Researcher: The target is a BadM/Rrf2 family transcriptional regulator from Campylobacterota.

Target sequence: MLLTRASEYALLSLDKIRKSEQPIGSEQLARELCIPKSFLAKILHNLAKQEILESHRGAQGGFTIKAGMDQISVYDVILAAEGKSPAVFDCTQYAENCPNGSIGGCAISPFLATFQGKIDDFLNELTLDQLFVD

Starting minibinder sequence: GEIEELYELAEEAIEAIRNGNPDAAEKLLEELLDLMEELFLKALSSSSKKDKRRARRFFFMFLKMLSRVLDDFDFFRRRSS

Structure prediction before any mutation:
């Protein structure tokens, strides 16, 4: 859950788009990254919906960076790409998914909350300009 | 080296999860995250563009490794489908 292929592809796409002098379409990005076009198109649409990318129509259309790279965190990208906040373990949402069958009495549950908080803080503090070098 | 230590910690965390040992798993996951953060932040603080590019590559490697550890934990928790 923490980092799915959607989040990975979102970050890789943003790195490619930021280096381009002109808009890049989902089909070109899919070829360059070896990703299924329909899957990538959904990710890019979600990034545009969240104002991270700008969508351009027409024959020379595609996507460009809209948000300042120092204003968008990795957490924001994951949230946009996944449609939900990154959760470390699924058991924090469903008791029946816990290996011990318990949320309230599970010995690992307090640790999961602390660990989730550390991951959230790290991802929120890491901006795209820090992650993407020049 | 340091990269090998990350993989060793990840493997130990997976084994602890598989064995249903929450205390060991908790400790190993915290150590893994602390080491990952230390190595990544150290590389980002460097003035070298080469070190920063290496940090970016390590970031993706770290996220993939962490996702595999979490997927293994989720796998052992899943009901038979």
């Amino acid at each position: 859950m923490l980092l799915t292929r959607a989040s990975e592809y979102a970050l890789l796409s943003l790195d490619k788009i930021r280096k381009s002098e002109q808009p890049i379409g989902s089909e070109q990005l899919a070829r360059e990254l070896c990703i299924p076009k329909s899957f990538l198109a959904k990710i890019l649409h979600n990034l545009a919906k969240q104002e991270i990318l700008e969508s351009h129509r027409g024959a020379q259309g595609g996507f460009t960076i809209k948000a300042g790279m120092d204003q968008i965190s990795v957490y924001d990208v994951i949230l946009a790409a996944e449609g939900k906040s990154p959760a470390v373990f699924d058991c924090t949402q469903y008791a029946e998914n816990c290996p011990n069958g318990s949320i309230g009495g599970c010995a690992i549950s307090p640790f999961l909350a602390t660990f989730q908080g550390k991951i959230d803080d790290f991802l929120n503090e890491l901006t795209l300009d820090q992650l993407f070098v020049d | 080296g340091e990269i090998e230590e990350l993989y060793e910690l990840a493997e130990e965390a997976i084994e602890a999860i598989r064995n249903g040992n929450p205390d060991a798993a908790e400790k190993l996951l915290e150590e893994l995250l602390d080491l990952m953060e230390e190595l990544f932040l150290k590389a980002l603080s460097s003035s070298s563009k080469k070190d920063k590019r290496r940090a970016r590559r390590f970031f993706f490697m770290f996220l993939k490794m962490l996702s595999r550890v979490l997927d293994d934990f989720d796998f052992f928790r899943r009901r038979s489908s």

Modeller: Every structure and binding effect discussed here is predicted by computation, not measured.

Researcher: What does L33Y+F40Y do to the binder?

Modeller: Predicted binding is essentially unchanged. Both positions are in binder helix 2. Tyr33 keeps the leucine's contacts with target Phe115, Lys118 and Ile119 and adds a hydrogen bond to the Lys118 backbone. Tyr40 stays against target Phe122 but loses Leu126. The pose also shifts, breaking the salt bridge from binder Arg56 to target Asp15. Gains and losses may cancel, and the starting sequence remains the working design.

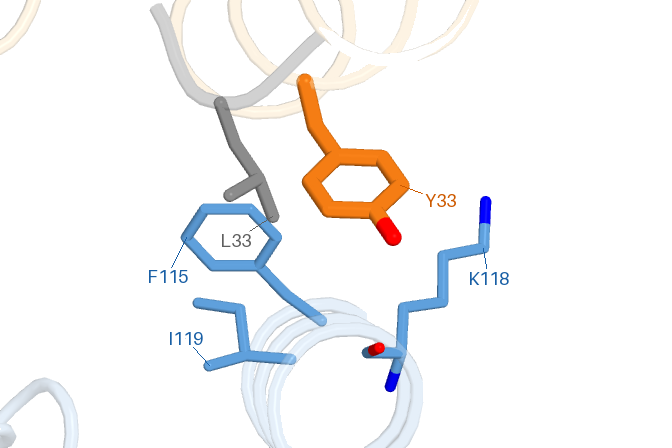
Close-up of L33Y with target Phe115, Lys118 and Ile119, showing the old side chain in gray, the new one in orange and target residues in blue. Dashes in these pictures mark polar contacts in a single prediction; only those that persist from model to model count as bonds in the text.

Researcher: And R57A, in helix 3?

Modeller: The modelled interface is about the same. Neither arginine nor alanine makes a lasting contact with the target here, which probably explains the indifference. The mutation is not kept.

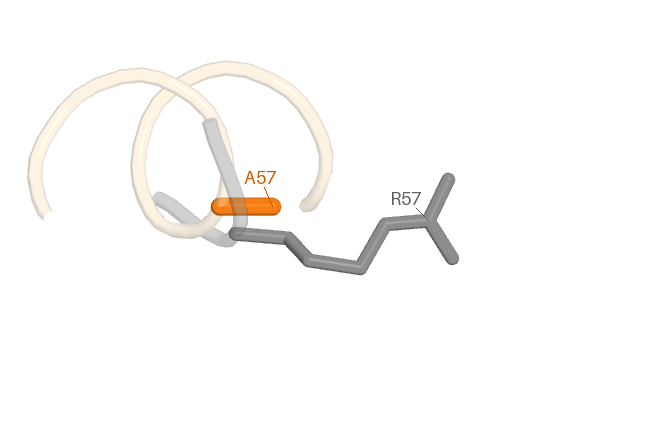
Close-up of R57A, with no target residue near enough to be drawn.

Researcher: How does E26D+L41K+K49L fare?

Modeller: Predicted binding is reduced. In the working design, Glu26 lies against target Phe111, Lys49 lies against target Asp134, and Leu41 has no steady partner on the target. The mutant cannot be placed reliably, so its contacts are unknown. Shortening Glu26 or removing a positive charge beside an aspartate could each cost something, but the three mutations cannot be separated. All are dropped.

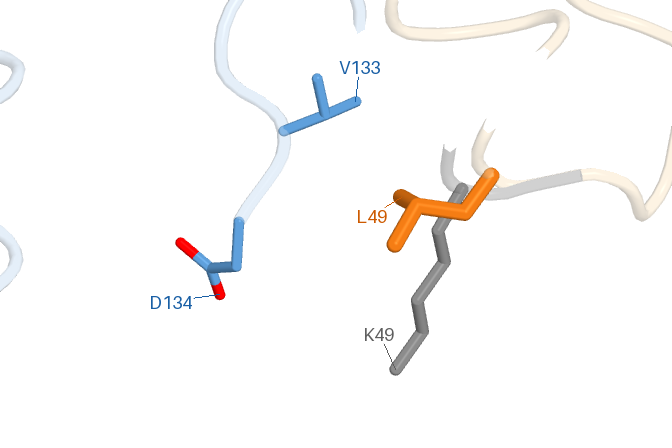
Close-up of K49L with target Val133 and Asp134.

Researcher: What about S67D, in helix 3?

Modeller: The modelled interface improves. Ser67 only grazes target Leu3, whereas Asp67 rests against Met1 and Leu2 and hydrogen-bonds to the backbone of Leu2 and Leu3. Backbone NH groups at the start of a chain are often free to donate hydrogen bonds, so a carboxylate plausibly suits this spot. Binder Lys64 also gains contact with target Leu3. This mutant becomes the working design.

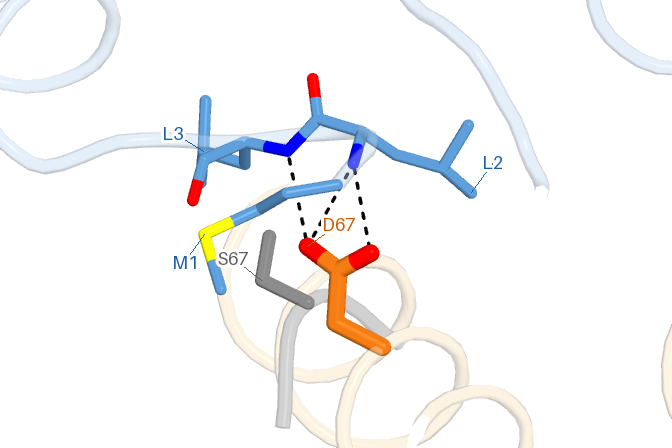
Close-up of S67D with target Met1, Leu2 and Leu3.

Researcher: Suppose we add F59W+D67F.

Modeller: Predicted binding is greatly reduced, and no dependable arrangement of the complex emerges. Binder Phe59 sits among target Val74, Phe122, Leu123, Leu126 and Leu131, a hydrophobic pocket that may be too tight for tryptophan. Phenylalanine at 67, meanwhile, cannot make the aspartate's hydrogen bonds. Either could be responsible, and neither is kept.

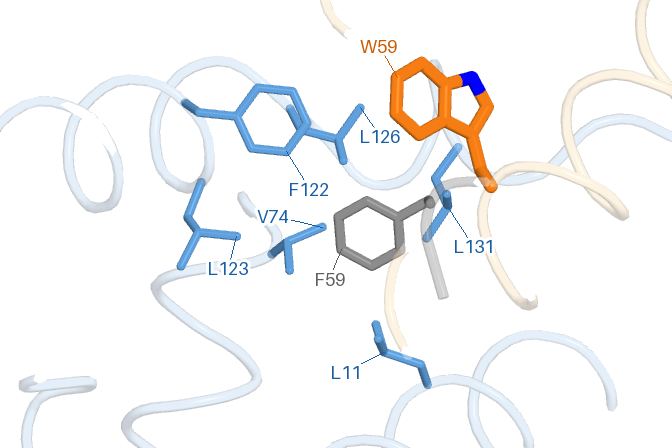
Close-up of F59W with target Leu11, Val74, Phe122, Leu123, Leu126 and Leu131.

Researcher: What happens with E26M+A55R+R56M?

Modeller: Predicted binding is improved. In helix 3, Met56 gives up the arginine's salt bridge with target Asp15, but escapes the nearby positive charge of Lys19 and extends its contacts from Asp15 and Leu131 to Leu11, Leu12 and Phe132. That largely nonpolar patch seems a good match for methionine. Arg55 hydrogen-bonds to the backbone of target Gln130, where alanine had no steady contact. Met26 meets target Phe111, as glutamate did. The credit cannot be divided, and all three enter the working design.

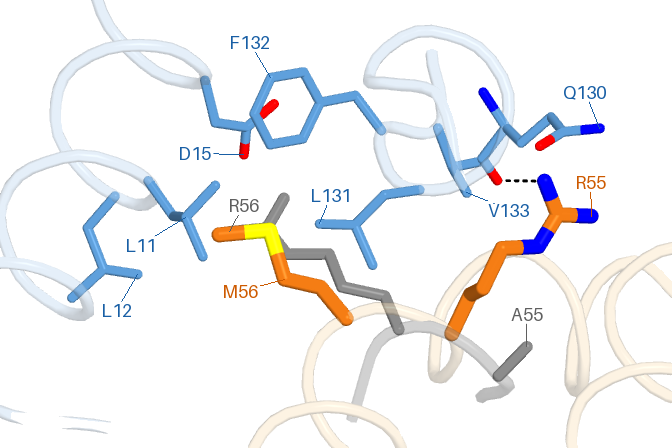
Close-up of R56M and A55R with target Leu11, Leu12, Asp15, Gln130, Leu131, Phe132 and Val133.

Researcher: How about L29E, in helix 2?

Modeller: The modelled interface deteriorates sharply. Binder Leu29 lies against target Phe111 and Phe115, and with glutamate there the binder finds no trustworthy placement. The likely cause is a charge that must shed its water to sit against aromatic rings offering it no partner. Leu29 stays.

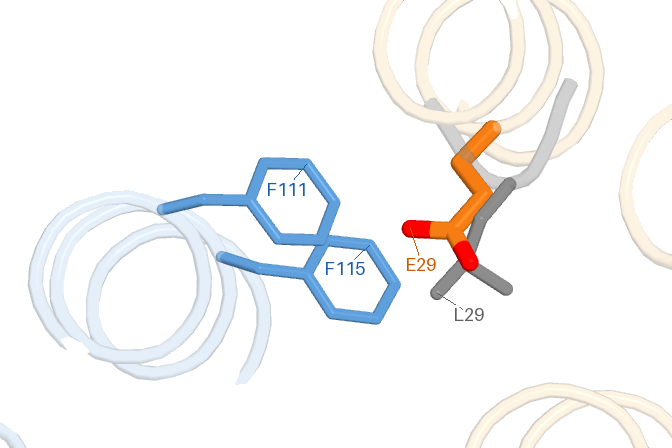
Close-up of L29E with target Phe111 and Phe115.

Researcher: And L29V+L66Q?

Modeller: Here too predicted binding is much reduced, with the docking left uncertain. Valine is nonpolar, but it is shorter than leucine and less favorable in a helix, so it may fall short of target Phe111 and Phe115. Glutamine puts a polar amide where binder Leu66 meets target Leu2. This mutant cannot tell us which matters more, and both leucines are retained.

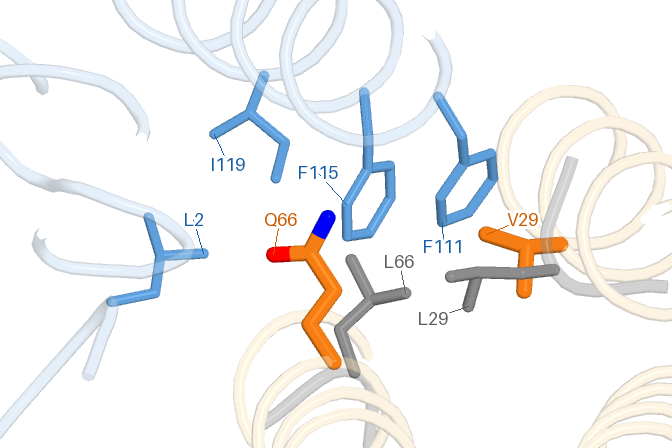
Close-up of L66Q and L29V with target Leu2, Phe111, Phe115 and Ile119.

Researcher: What does E30M give, in helix 2?

Modeller: It improves the modelled interface. Glu30 touches only target Phe111, while Met30 spreads across Phe111, Thr114, Phe115 and Lys118. A flexible, uncharged side chain probably covers this helix face better than a carboxylate can. Binder Asp34 also gains a salt bridge with target Lys118, although binder Leu29 loses touch with target Phe115. Met30 joins the working design.

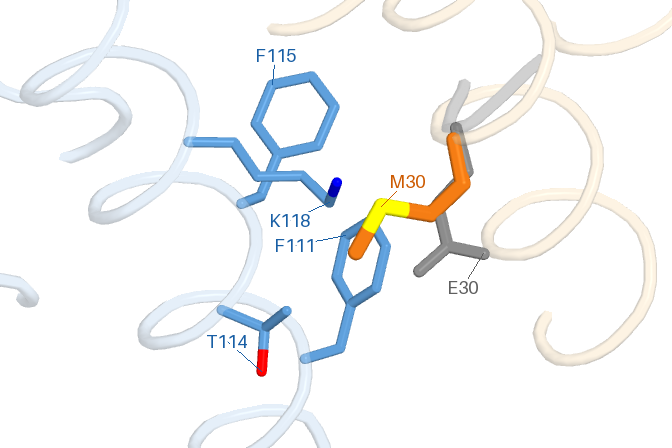
Close-up of E30M with target Phe111, Thr114, Phe115 and Lys118.

Researcher: What is the result of M26R+L44F+D67E?

Modeller: A large reduction in predicted binding, without a reliable model of the complex. Binder Met26 now lies against target Ile108 and Phe111, and arginine would bring a charge there. Binder Leu44 meets target Leu126 and Gln130, where phenylalanine needs more room. Glu67 keeps the aspartate's charge, but its extra carbon could misalign the hydrogen bonds to the target backbone. Any of these might contribute, and none is carried forward.

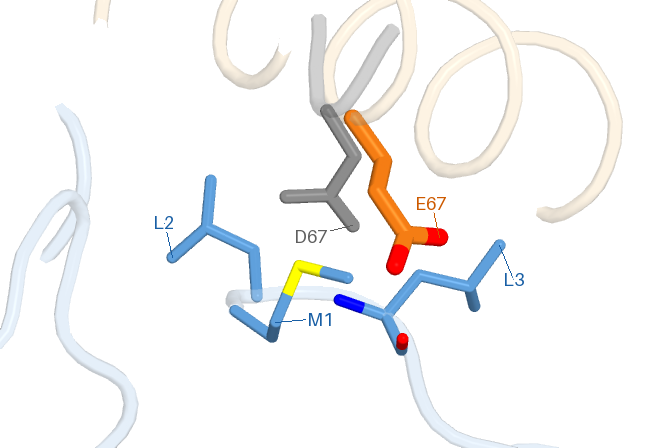
Close-up of D67E with target Met1, Leu2 and Leu3.

Researcher: What about F60P?

Modeller: The modelled interface deteriorates badly. Binder Phe60 covers target Leu3, Glu8, Leu11 and Leu12, whereas proline merely brushes Leu3. Binder Met56 also loses target Leu11, and Leu44 and Arg55 lose contacts too. Proline removes a broad aromatic surface and a backbone hydrogen bond within helix 3, so lost packing and a distorted helix may both play a part. Phe60 is kept.

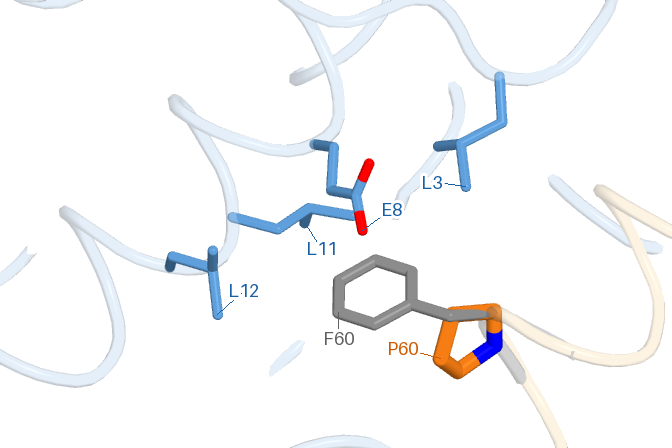
Close-up of F60P with target Leu3, Glu8, Leu11 and Leu12.

Researcher: And M26Q?

Modeller: Predicted binding is more or less unchanged. Gln26 keeps the contact with target Phe111 and loses the one with Ile108. Since a polar side chain of similar length does about as well, methionine itself seems inessential here. The working design keeps Met26.

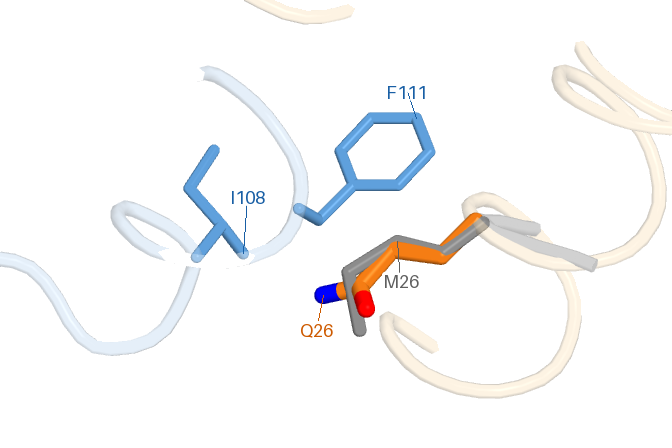
Close-up of M26Q with target Ile108 and Phe111.

Researcher: How does M26N+D67F behave?

Modeller: Predicted binding is heavily reduced, and the binder's position is unresolved. Asparagine may be too short to reach target Ile108 and Phe111, while Phe67 forfeits the hydrogen bonds to target Leu2 and Leu3. Both mutants containing D67F fare poorly, which casts suspicion on it, but it never appears alone. The working design stands.

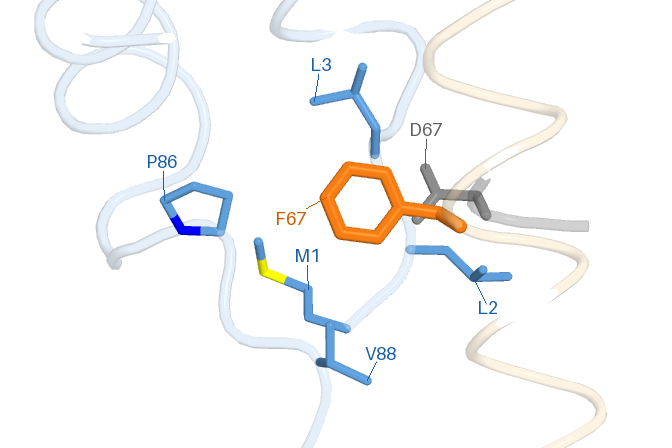
Close-up of D67F with target Met1, Leu2, Leu3, Pro86 and Val88.

Researcher: What does L66E do, in helix 3?

Modeller: The modelled interface deteriorates severely, leaving no credible docking. Binder Leu66 rests against target Leu2, with Phe115 and Ile119 nearby, so glutamate probably strands a charge in greasy surroundings. The earlier mutant containing L66Q fits the same reading, although it also altered position 29. Leu66 remains.

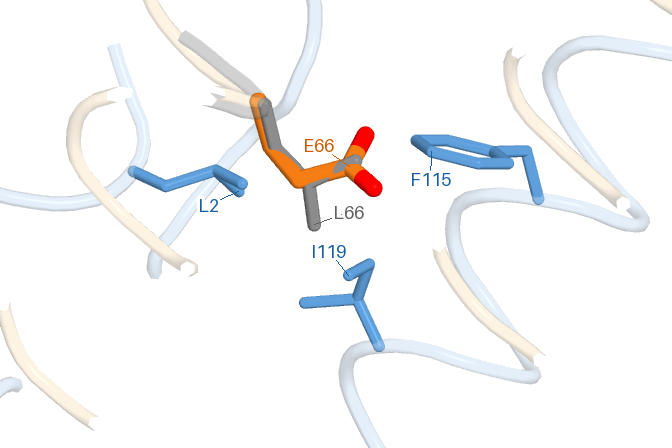
Close-up of L66E with target Leu2, Phe115 and Ile119.

Researcher: What about E37I+L39V, both in helix 2?

Modeller: With this pair, predicted binding is improved. Glu37 only skims target Lys118 and Phe122, whereas Ile37 settles against the Phe122 ring, a natural partner for a nonpolar side chain. Position 39 has no steady target contact as leucine or valine. The contacts point toward Ile37, but an indirect effect of Val39 cannot be excluded. Both go into the working design.

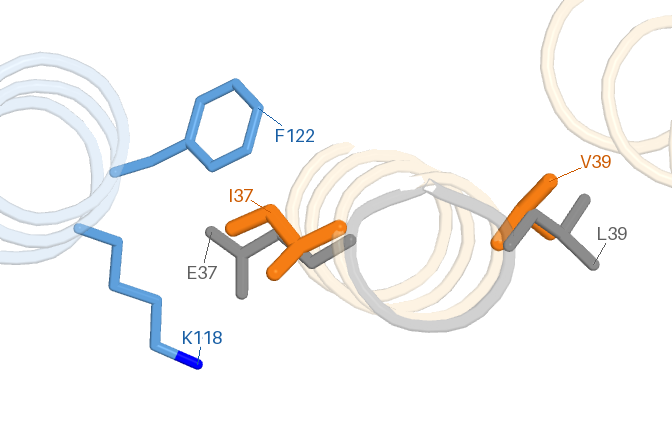
Close-up of E37I and L39V with target Lys118 and Phe122.

Researcher: And F40Y+R77Y?

Modeller: The modelled interface holds roughly steady. Tyr40 keeps the phenylalanine's contacts with target Phe122 and Leu126, so the hydroxyl appears to be accommodated. In helix 3, Tyr77 retains the arginine's contact with target Ile108 and trades Phe89 for Cys106, while binder Met56 loses target Leu11. This looks like an even exchange, and neither mutation is adopted.

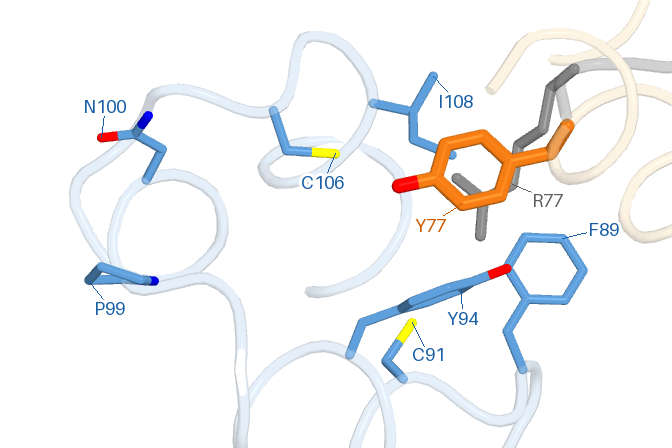
Close-up of R77Y with target Phe89, Cys91, Tyr94, Pro99, Asn100, Cys106 and Ile108.

Researcher: How does L63M+S81Q fare?

Modeller: Predicted binding is about unchanged. In helix 3, Leu63 touches target Leu3, and methionine reaches Leu2 and Leu123 as well. At the binder's tail, Gln81 just grazes target Asn100, where serine had no steady contact. Binder Lys64 loses target Leu3, but the contacts do not really explain why the wider reach brings no benefit. The working design is left as it is.

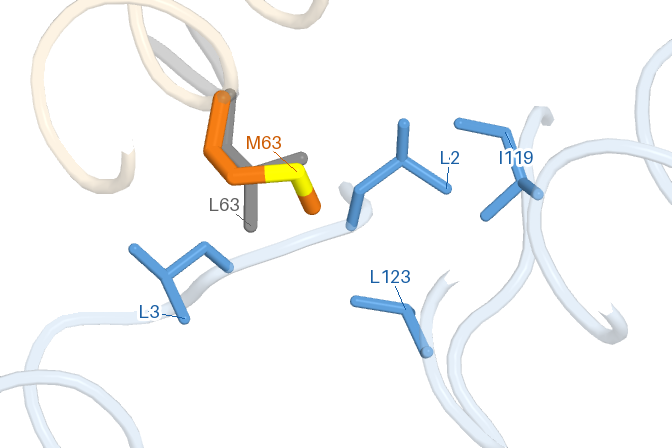
Close-up of L63M with target Leu2, Leu3, Ile119 and Leu123.

Researcher: Which design is best overall?

Modeller: The one carrying E26M+E30M+E37I+L39V+A55R+R56M+S67D. Its predicted binding is greatly improved over the start, and its interface is modelled with confidence.

Final sequence: GEIEELYELAEEAIEAIRNGNPDAAMKLLMELLDLMIEVFLKALSSSSKKDKRRRMRFFFMFLKMLDRVLDDFDFFRRRSS

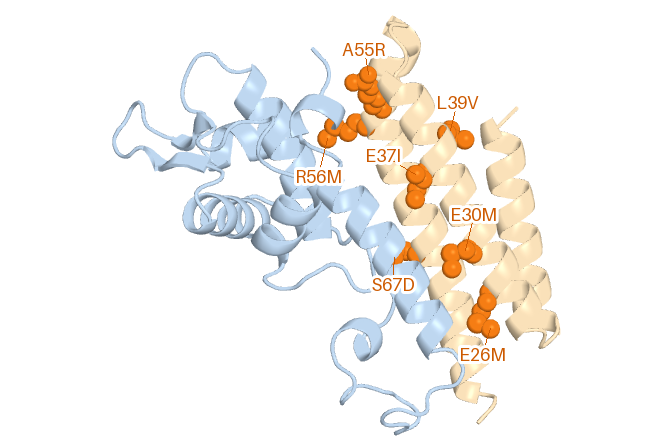
The whole final complex, with the target in pale blue, the binder in pale orange and side chains that differ from the start as orange spheres.

Researcher: So what does this target want from a binder?

Modeller: The predictions favor a broad hydrophobic face on two helices. In binder helix 2, Leu29, Met30, Leu33, Ile37 and Phe40 follow the target surface from Phe111 through Phe115 to Phe122 and Leu126, and methionine beats glutamate at 30. In helix 3, Met56, Phe59 and Phe60 cover the region around target Leu11, Leu12 and Leu131, while Leu63 and Leu66 meet target Leu3 and Leu2.

The favored polar groups have specific partners. Chief among them is binder Asp67, hydrogen-bonded to the backbone of target Leu2 and Leu3. Binder Arg55 also bonds to the target's Gln130 backbone, and binder Asp34 and Lys64 pair with target Lys118 and Glu8. Binder positions 26 and 57 allow some latitude, and tyrosine at 33, 40 or 77 appears tolerated, with no evident gain.

The predictions argue most clearly against glutamate at binder positions 29 and 66 and proline at 60. With less certainty, because those mutations came with others, they also discourage enlarging Phe59, shortening Leu29 or replacing Asp67.